Designing a minibinder for a bacterial cyclophilin-like protein

A tryptophan, the only one in the target sequence, sits beside a proline at the site considered here, on a bacterial cyclophilin-like domain-containing protein. The binder is a helical minibinder of 91 residues. All structures and binding effects described here are computed predictions, and none was measured in an experiment.

Target sequence: MRIKISHNENIIKIRLDDNESSKSLYEQLPFSVKIEDYASIEKIFYPPKKLSIKNSPDGYQAKAGDVTYYAPWGDVAIFYKGFSYADKLIRLGEITEGRDVLKKLEGVEVVVEKDEISN

Starting binder sequence: REIFTSLEDLLAVFNRINRAYNHYFPGGVMTPDATERVARQLITSAENVIEDLRVLIAKTGDPDAIKLLEKAKELRRKLIAGYEQVVRANQ

Here is the predicted structure of the unmutated complex.
């Protein structure tokens, strides 16, 4: 499952892992949401519906480039720095293109959609 | 349906905020990368935990939630002191 996040010319491409939480995100696409910074570590947005946490592990230690879901607050968090282990943080996938533009996306509306490029 | 947040989730959130506090204010002293925006975001996050704990305590009376509430109030006080350091340093 591949998705992209776009605002004007800025495009971020993401490869989703094969898990229940990632499938739950994929099935809601497309949507538009505001993306914003949290604590100078990550960019966050709120999917229209909370993701499934079925069969999720207890937590995760995020690294730069990780796409995650923070179940307690219901946000997708995209990390541009590594951080300490967090309970209830679920890895959804990772950035494959556009890490360099992630920090530029602040307080703007982005489109999140399936990236069904040619096979 | 469950209440908005379980005690287990609130503890996880508290621990995340507390680790961020220790990163930006080790020993209570701001690092160079501690900004007003970071401090405000952490304060807001701590205030949300406090409010959610008050709701949980009102519904359940859980003594562990009461203990966590006191820890969250102390974390908020430390974050406010950290914010004041940052504001003073920017003057």
């Amino acid at each position: 499952m591949r998705i992209k996040i776009s605002h004007n010319e800025n495009i971020i491409k993401i490869r989703l892992d094969d898990n229940e939480s990632s499938k739950s995100l994929y099935e809601q696409l497309p949507f538009s949401v505001k993306i914003e910074d949290y604590a100078s570590i990550e960019k966050i947005f709120y999917p229209p519906k909370k993701l499934s946490i079925k069969n999720s592990p207890d937590g995760y230690q995020a690294k730069a480039g990780d796409v995650t879901y923070y179940a307690p607050w219901g946000d997708v968090a995209i990390f541009y720095k590594g951080f300490s282990y967090a309970d209830k943080l679920i890895r959804l996938g990772e950035i494959t293109e556009g890490r360099d533009v992630l920090k530029k996306l602040e307080g703007v509306e982005v489109v999140v959609e399936k990236d069904e490029i040619s096979n | 349906r469950e209440i908005f947040t379980s005690l287990e989730d609130l503890l996880a959130v508290f621990n995340r905020i507390n680790r961020a506090y220790n990163h930006y204010f080790p020993g209570g002293v701001m690092t160079p990368d501690a900004t007003e925006r970071v401090a405000r975001q952490l304060i807001t996050s701590a205030e949300n935990v406090i409010e959610d704990l008050r709701v949980l305590i009102a519904k359940t009376g859980d003594p562990d939630a009461i203990k966590l509430l006191e820890k969250a109030k102390e974390l908020r006080r430390k974050l406010i002191a950290g914010y004041e350091q940052v504001v003073r340093a920017n003057q």

Each round makes one or two replacements in the best design so far and is judged against that design. Replaced residues always belong to the binder.

1. What happens with Thr44Ser and Ser45Asp, in helix 2 of a starting design whose placement on the target is too uncertain to assign contacts? Predicted affinity falls. The variant has no reliable placement either, so contacts cannot explain the loss or divide it between the replacements. The starting design is retained.

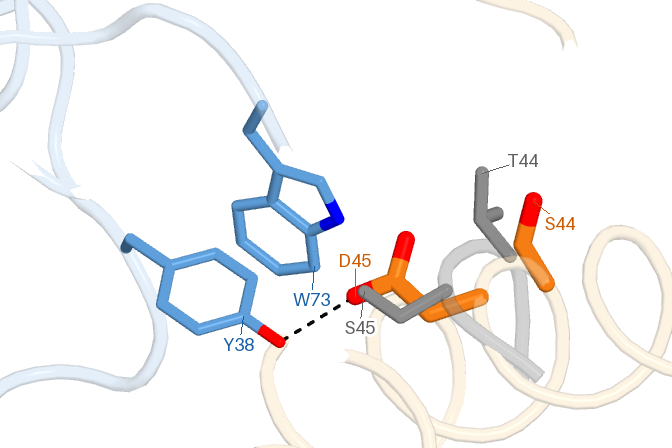
Thr44Ser and Ser45Asp near target Tyr38 and Trp73, with old side chains in gray, new ones in orange and target residues in blue. The close-ups each come from a single predicted structure, whose polar contacts are dashed; the description keeps to bonds found in a majority of the models.

2. How do Glu8Asp and Arg19Ala fare in helix 1, where the old residues likewise have no assignable partners? Predicted affinity rises sharply, and both are carried forward. The binder now takes a definite position, with Asp8 forming a salt bridge to target Lys88 and Ala19 resting against target Phe83. A small nonpolar group may suit that ring better than a long charged one, but this round cannot separate the two replacements.

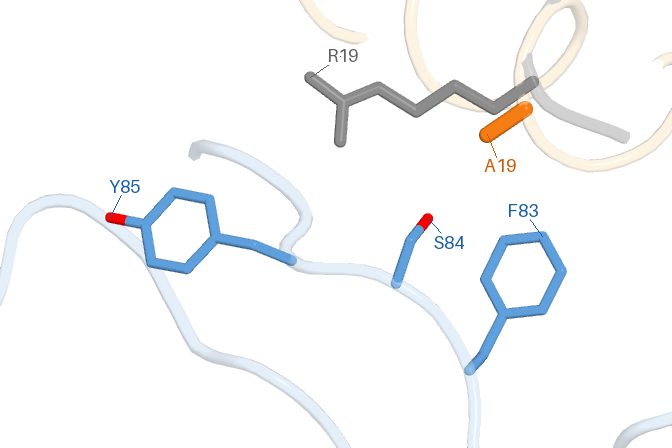
Arg19Ala with target Phe83, Ser84 and Tyr85.

3. Binder Ala19 lies against target Phe83, so what does Ala19Val do? It is predicted to be harmful, and alanine stays. Valine meets the same ring, so the contacts leave the loss unexplained. Its branching close to the backbone, which helices accommodate less readily than alanine, is a possible cause.

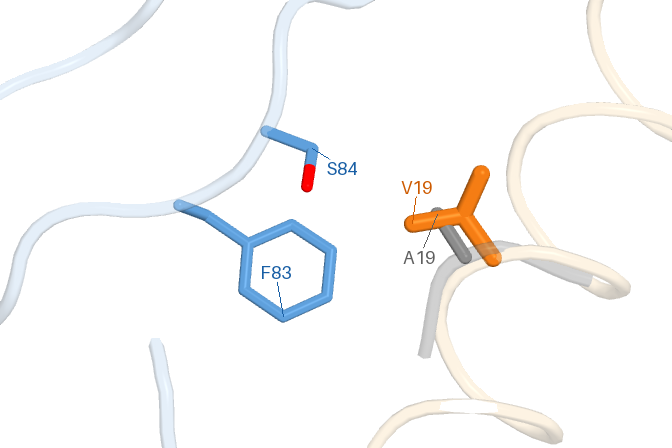
Ala19Val with target Phe83 and Ser84.

4. What follows from Asp8Ile, at a helix 1 residue that forms a salt bridge with target Lys88? Predicted affinity falls steeply, and Asp8 is kept. The variant can no longer be placed reliably. Isoleucine cannot pair with the lysine's positive charge, which probably accounts for part of the loss.

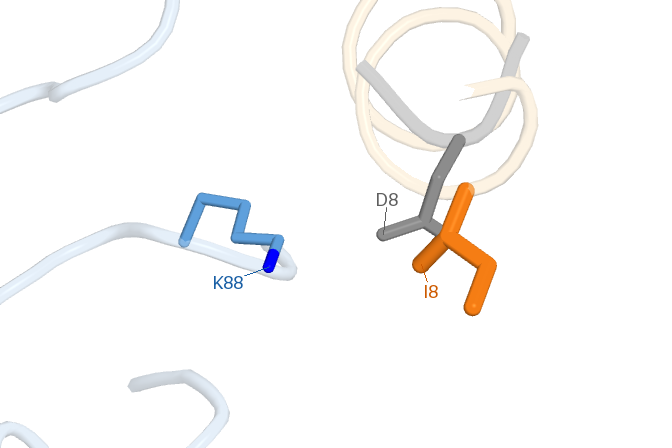
Asp8Ile with target Lys88.

5. The binder's next residue, Asp9, also lies against target Lys88 and pairs with its charge. How does Asp9Tyr turn out? It is predicted to be very harmful and is dropped. No dependable binding arrangement remains, plausibly because a bulky neutral ring cannot stand in for a compact acid beside the lysine.

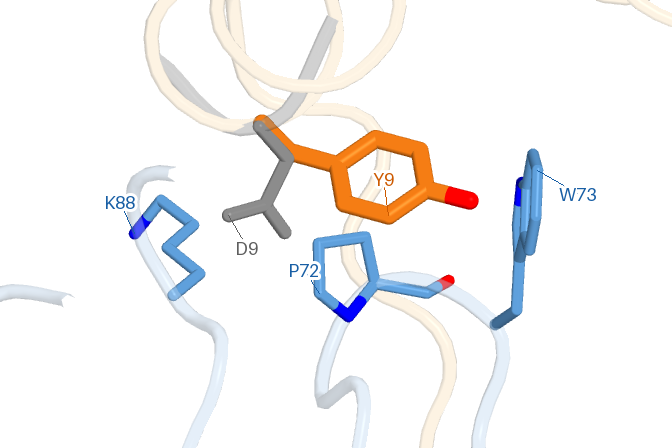
Asp9Tyr, with the variant laid onto the earlier design's pose, near target Pro72, Trp73 and Lys88.

6. What comes of combining Asp8Gly, at a salt bridge to target Lys88, with Leu42Ile, where helix 2 grazes target Tyr38 and Ala39? There is a large fall in predicted affinity, and neither is kept. Gly8 hardly reaches the lysine, while Ile42 makes the same faint contacts as leucine. The lost charge pair and glycine's flexibility within a helix are likely causes, though a cost from isoleucine cannot be excluded.

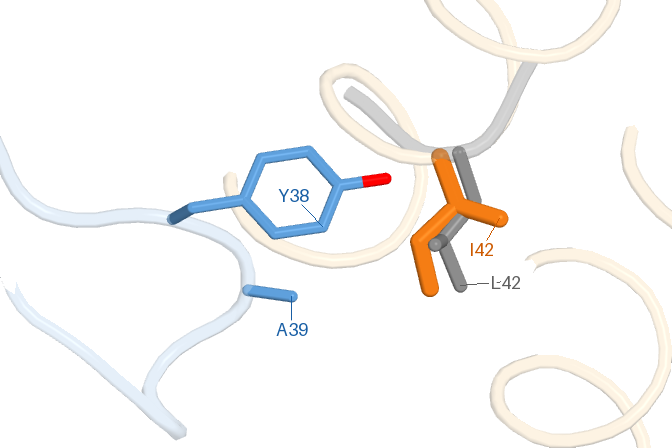
Leu42Ile with target Tyr38 and Ala39.

7. Tyr24, in the binder's helix 1, makes a hydrogen bond to the backbone of target Ala39. What is the effect of Tyr24Gln? Predicted affinity falls sharply, so tyrosine stays. The binder's position becomes uncertain, leaving no new contacts to read. Glutamine can form hydrogen bonds too, which suggests that tyrosine's shape or rigidity matters here.

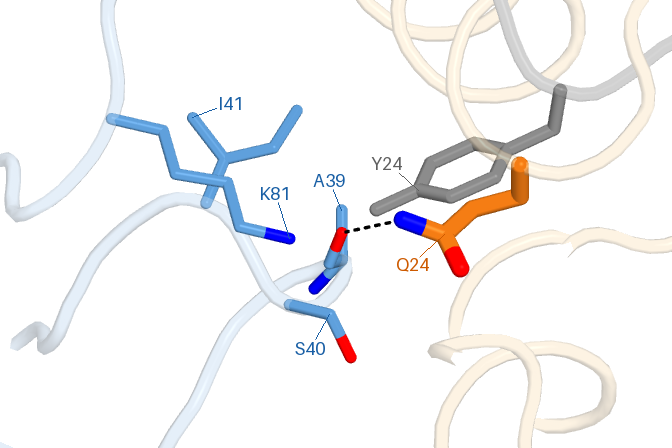
Tyr24Gln with target Ala39, Ser40, Ile41 and Lys81.

8. How does the design respond to Glu2Lys, at a loop residue that forms a salt bridge with target Lys50? The replacement is predicted to be strongly harmful and is set aside. The complex loses its well-defined arrangement. Reversing the charge probably turns attraction to the target's lysine into repulsion.

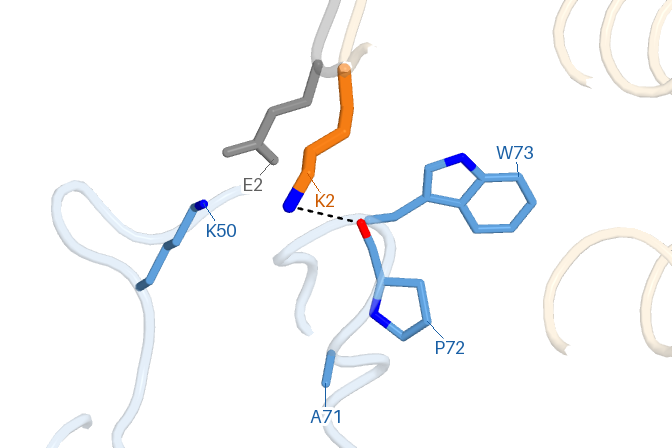
Glu2Lys with target Lys50, Ala71, Pro72 and Trp73.

9. Returning to binder Tyr24 and its hydrogen bond with the backbone of target Ala39, what does Tyr24Asn do? Predicted affinity falls, and tyrosine again stays. Asparagine preserves the bond, but binder His23 shifts from target Phe83 to target Ile41, and binder Asp33 gains contact and a backbone hydrogen bond with target Ser40. The preserved bond thus seems insufficient, and tyrosine's ring may help seat this end of the helix in a way neither amide can.

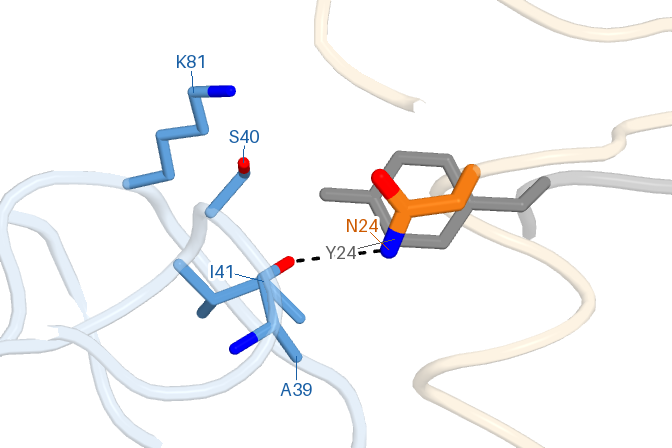
Tyr24Asn with target Ala39, Ser40, Ile41 and Lys81.

10. With binder Asp8 still paired to target Lys88, what is the result of Asp8Trp? It is predicted to be harmful and is not kept. Tryptophan only brushes the lysine and makes no salt bridge. Every uncharged residue tried here has come with a loss, consistent with a preference for an acid, although the contacts do not show why tryptophan costs less than isoleucine.

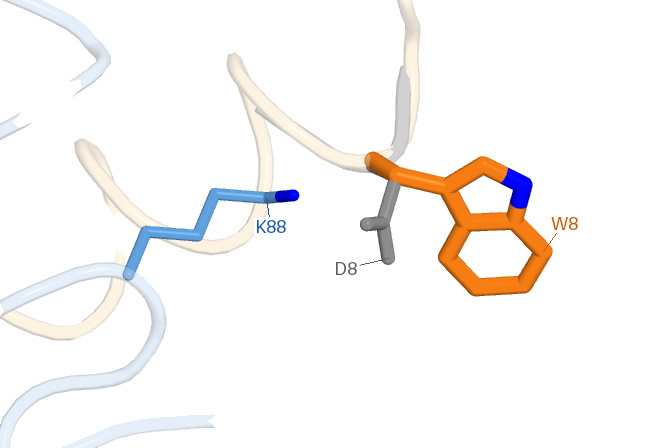
Asp8Trp with target Lys88.

11. Ala20, in the binder's helix 1, makes only glancing contact with target Phe83. What happens with Ala20Leu? Predicted affinity rises greatly, making this the best design so far. Leucine settles against both target Ala39 and Phe83, probably filling nonpolar space that alanine leaves open. Elsewhere, binder Asp9 gains contact with target Pro72, while binder Phe4 loses its hold on target Pro72 and Trp73.

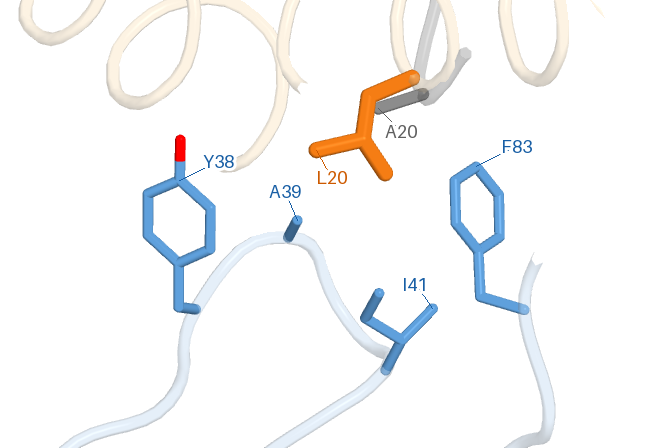
Ala20Leu with target Tyr38, Ala39, Ile41 and Phe83.

12. In the binder's helix 1, Val13 touches target Tyr70, Pro72 and Trp73, and Ala19 touches target Phe83. How do Val13Ala and Ala19Asn fare together? The pair is predicted to be harmless, but offers no advantage and is not adopted. Asn19 still meets target Phe83, and Ala13 still meets target Trp73, as binder Ile17 now does too. Binder Ala12 and Ala13 also gain backbone hydrogen bonds to target Tyr70, so the added contacts may offset the lost bulk of valine.

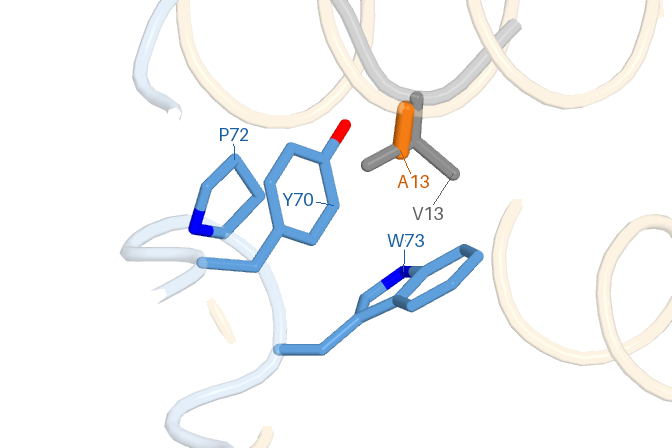
Val13Ala with target Tyr70, Pro72 and Trp73.

13. What does Phe4Ile do at a loop position that now has no consistent partner on the target? It is predicted to be helpful and joins the best design so far. Ile4 nestles against target Pro72, and binder Ala12 gains a backbone hydrogen bond to target Tyr70. The smaller nonpolar side chain may fit beside the proline more easily than a phenyl ring.

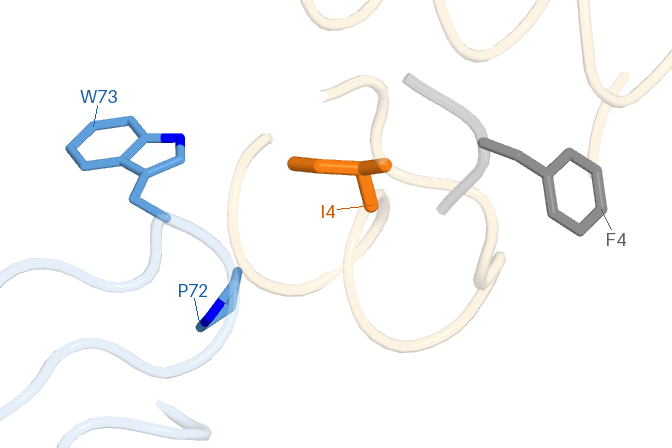
Phe4Ile, with the old binder laid onto the new pose, near target Pro72 and Trp73.

14. Binder Ile4 touches target Pro72, while Arg16 in helix 1 forms a salt bridge with target Glu42 and lies along target Tyr70. What follows from Ile4Leu with Arg16Leu? Predicted affinity falls a long way, and both are discarded. The variant has no trustworthy placement. Leaving the target's glutamate without its polar partner is a plausible cause, but the loop replacement may contribute.

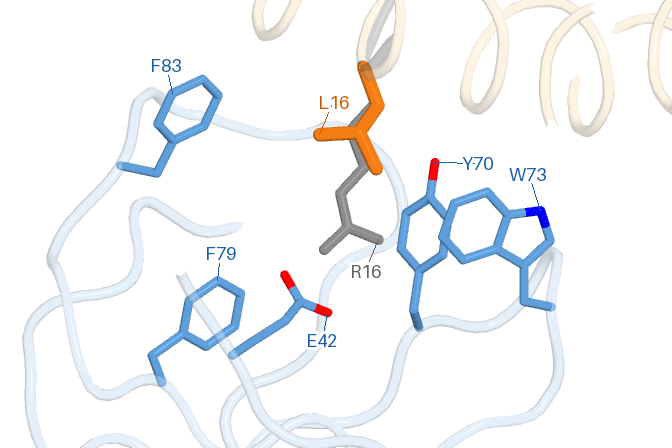
Arg16Leu, with the variant laid onto the earlier design's pose, near target Glu42, Tyr70, Trp73, Phe79 and Phe83.

15. In the best design so far, binder Asp8 only skims target Lys88. How does Asp8Glu compare? Predicted affinity is essentially unchanged, and aspartate stays. The longer glutamate forms a salt bridge with the lysine, but binder Asp9 loses its close packing there, so the effects may cancel. Since either acid serves, Arg19Ala probably drove the gain in round 2, though the binder has since changed elsewhere.

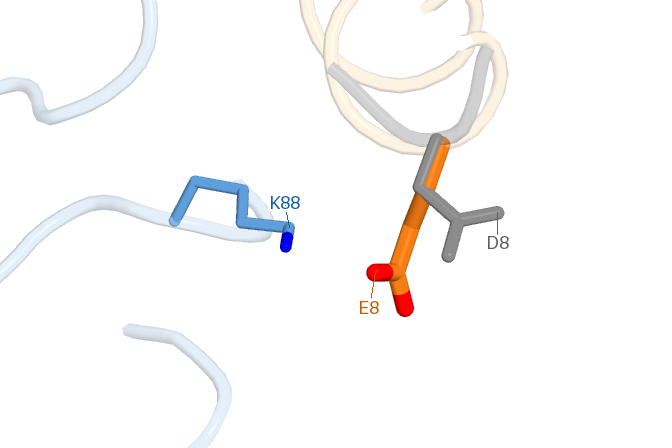
Asp8Glu with target Lys88.

16. What is the effect of His23Met, where helix 1 leans on target Phe83? It is predicted to be harmless without being helpful, so histidine remains. Methionine covers the same ring, suggesting that this contact needs a side chain of adequate size more than histidine's particular chemistry.

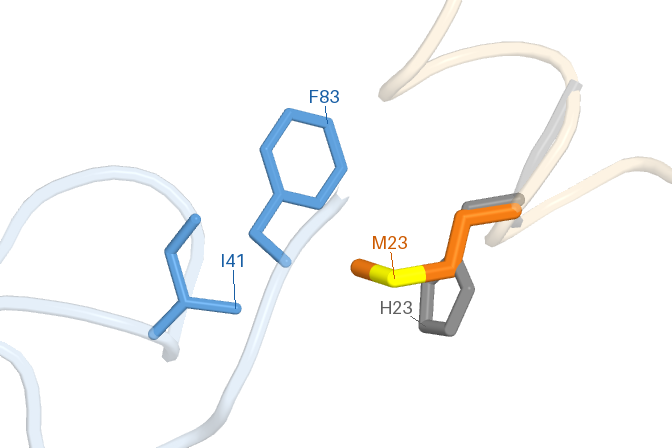
His23Met with target Ile41 and Phe83.

17. Given binder Arg16's salt bridge to target Glu42 and its contact with target Tyr70, how does Arg16Tyr turn out? Predicted affinity holds about level, and arginine is retained. The new tyrosine makes a hydrogen bond to the glutamate and sits among target Tyr70, Trp73, Phe83 and Ala86. A neutral hydrogen bond plus broader packing can apparently substitute for the charge pair.

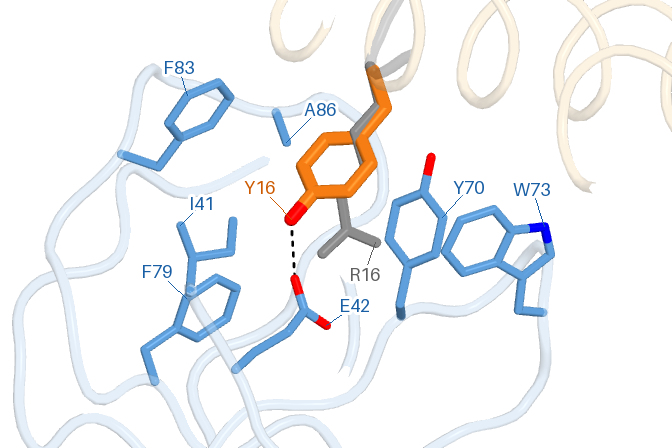
Arg16Tyr with target Ile41, Glu42, Tyr70, Trp73, Phe79, Phe83 and Ala86.

18. What does Val13Ala do alone, at the helix 1 residue that touches target Tyr70, Pro72 and Trp73? There is little change in predicted affinity, and valine stays. Ala13 keeps contact with the tryptophan and makes a backbone hydrogen bond to target Tyr70, while binder Arg16, Ile17 and Ser45 all come against target Trp73. As in round 12, nearby residues seem to compensate for the smaller side chain.

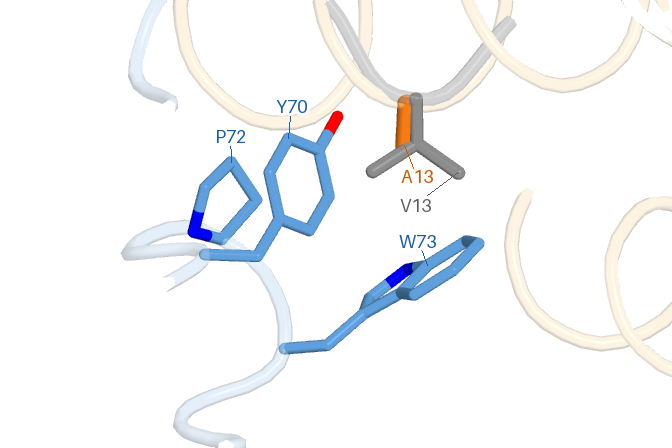
Val13Ala with target Tyr70, Pro72 and Trp73.

The best design overall is the one from round 13, carrying Phe4Ile, Glu8Asp, Arg19Ala and Ala20Leu. Its predicted affinity is far above that of the starting design, and its interface is modelled with confidence.

Final binder sequence: REIITSLDDLLAVFNRINALYNHYFPGGVMTPDATERVARQLITSAENVIEDLRVLIAKTGDPDAIKLLEKAKELRRKLIAGYEQVVRANQ

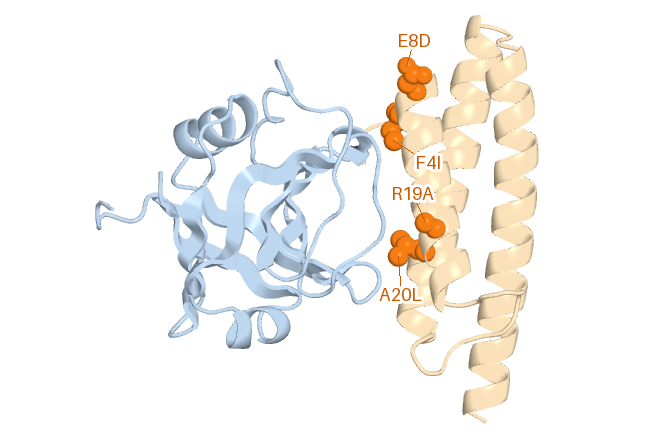
The whole final complex, with the target in pale blue, the binder in pale orange and side chains that differ from the start as orange spheres.

The predictions favor a binder whose first helix lies across the target's aromatic residues. Near target Phe83, they favor leucine over alanine at binder position 20 and a small residue at 19, with histidine or methionine at 23. Near target Pro72 and Trp73, they favor isoleucine over phenylalanine at loop position 4 and accept valine or alanine at 13.

Around this packing, the predictions favor matched polar partners: an acid at binder position 2 for target Lys50, acids at 8 and 9 for target Lys88, arginine or tyrosine at 16 for target Glu42, and tyrosine at 24 for the backbone of target Ala39. The binder's second helix adds contacts whose individual worth is untested. Its Arg37 pairs with target Glu106, its Val38 touches target Ala39, its Gln41 makes hydrogen bonds to the backbone of target Asp37 and Ala39, and its Ser45 makes one to target Tyr38.

The predictions disfavor a positive charge at binder position 2, uncharged replacements at 8 or 9, valine and probably arginine at 19, and an amide side chain at 24. They also disfavor Thr44Ser with Ser45Asp and Ile4Leu with Arg16Leu, each assessed only as a pair.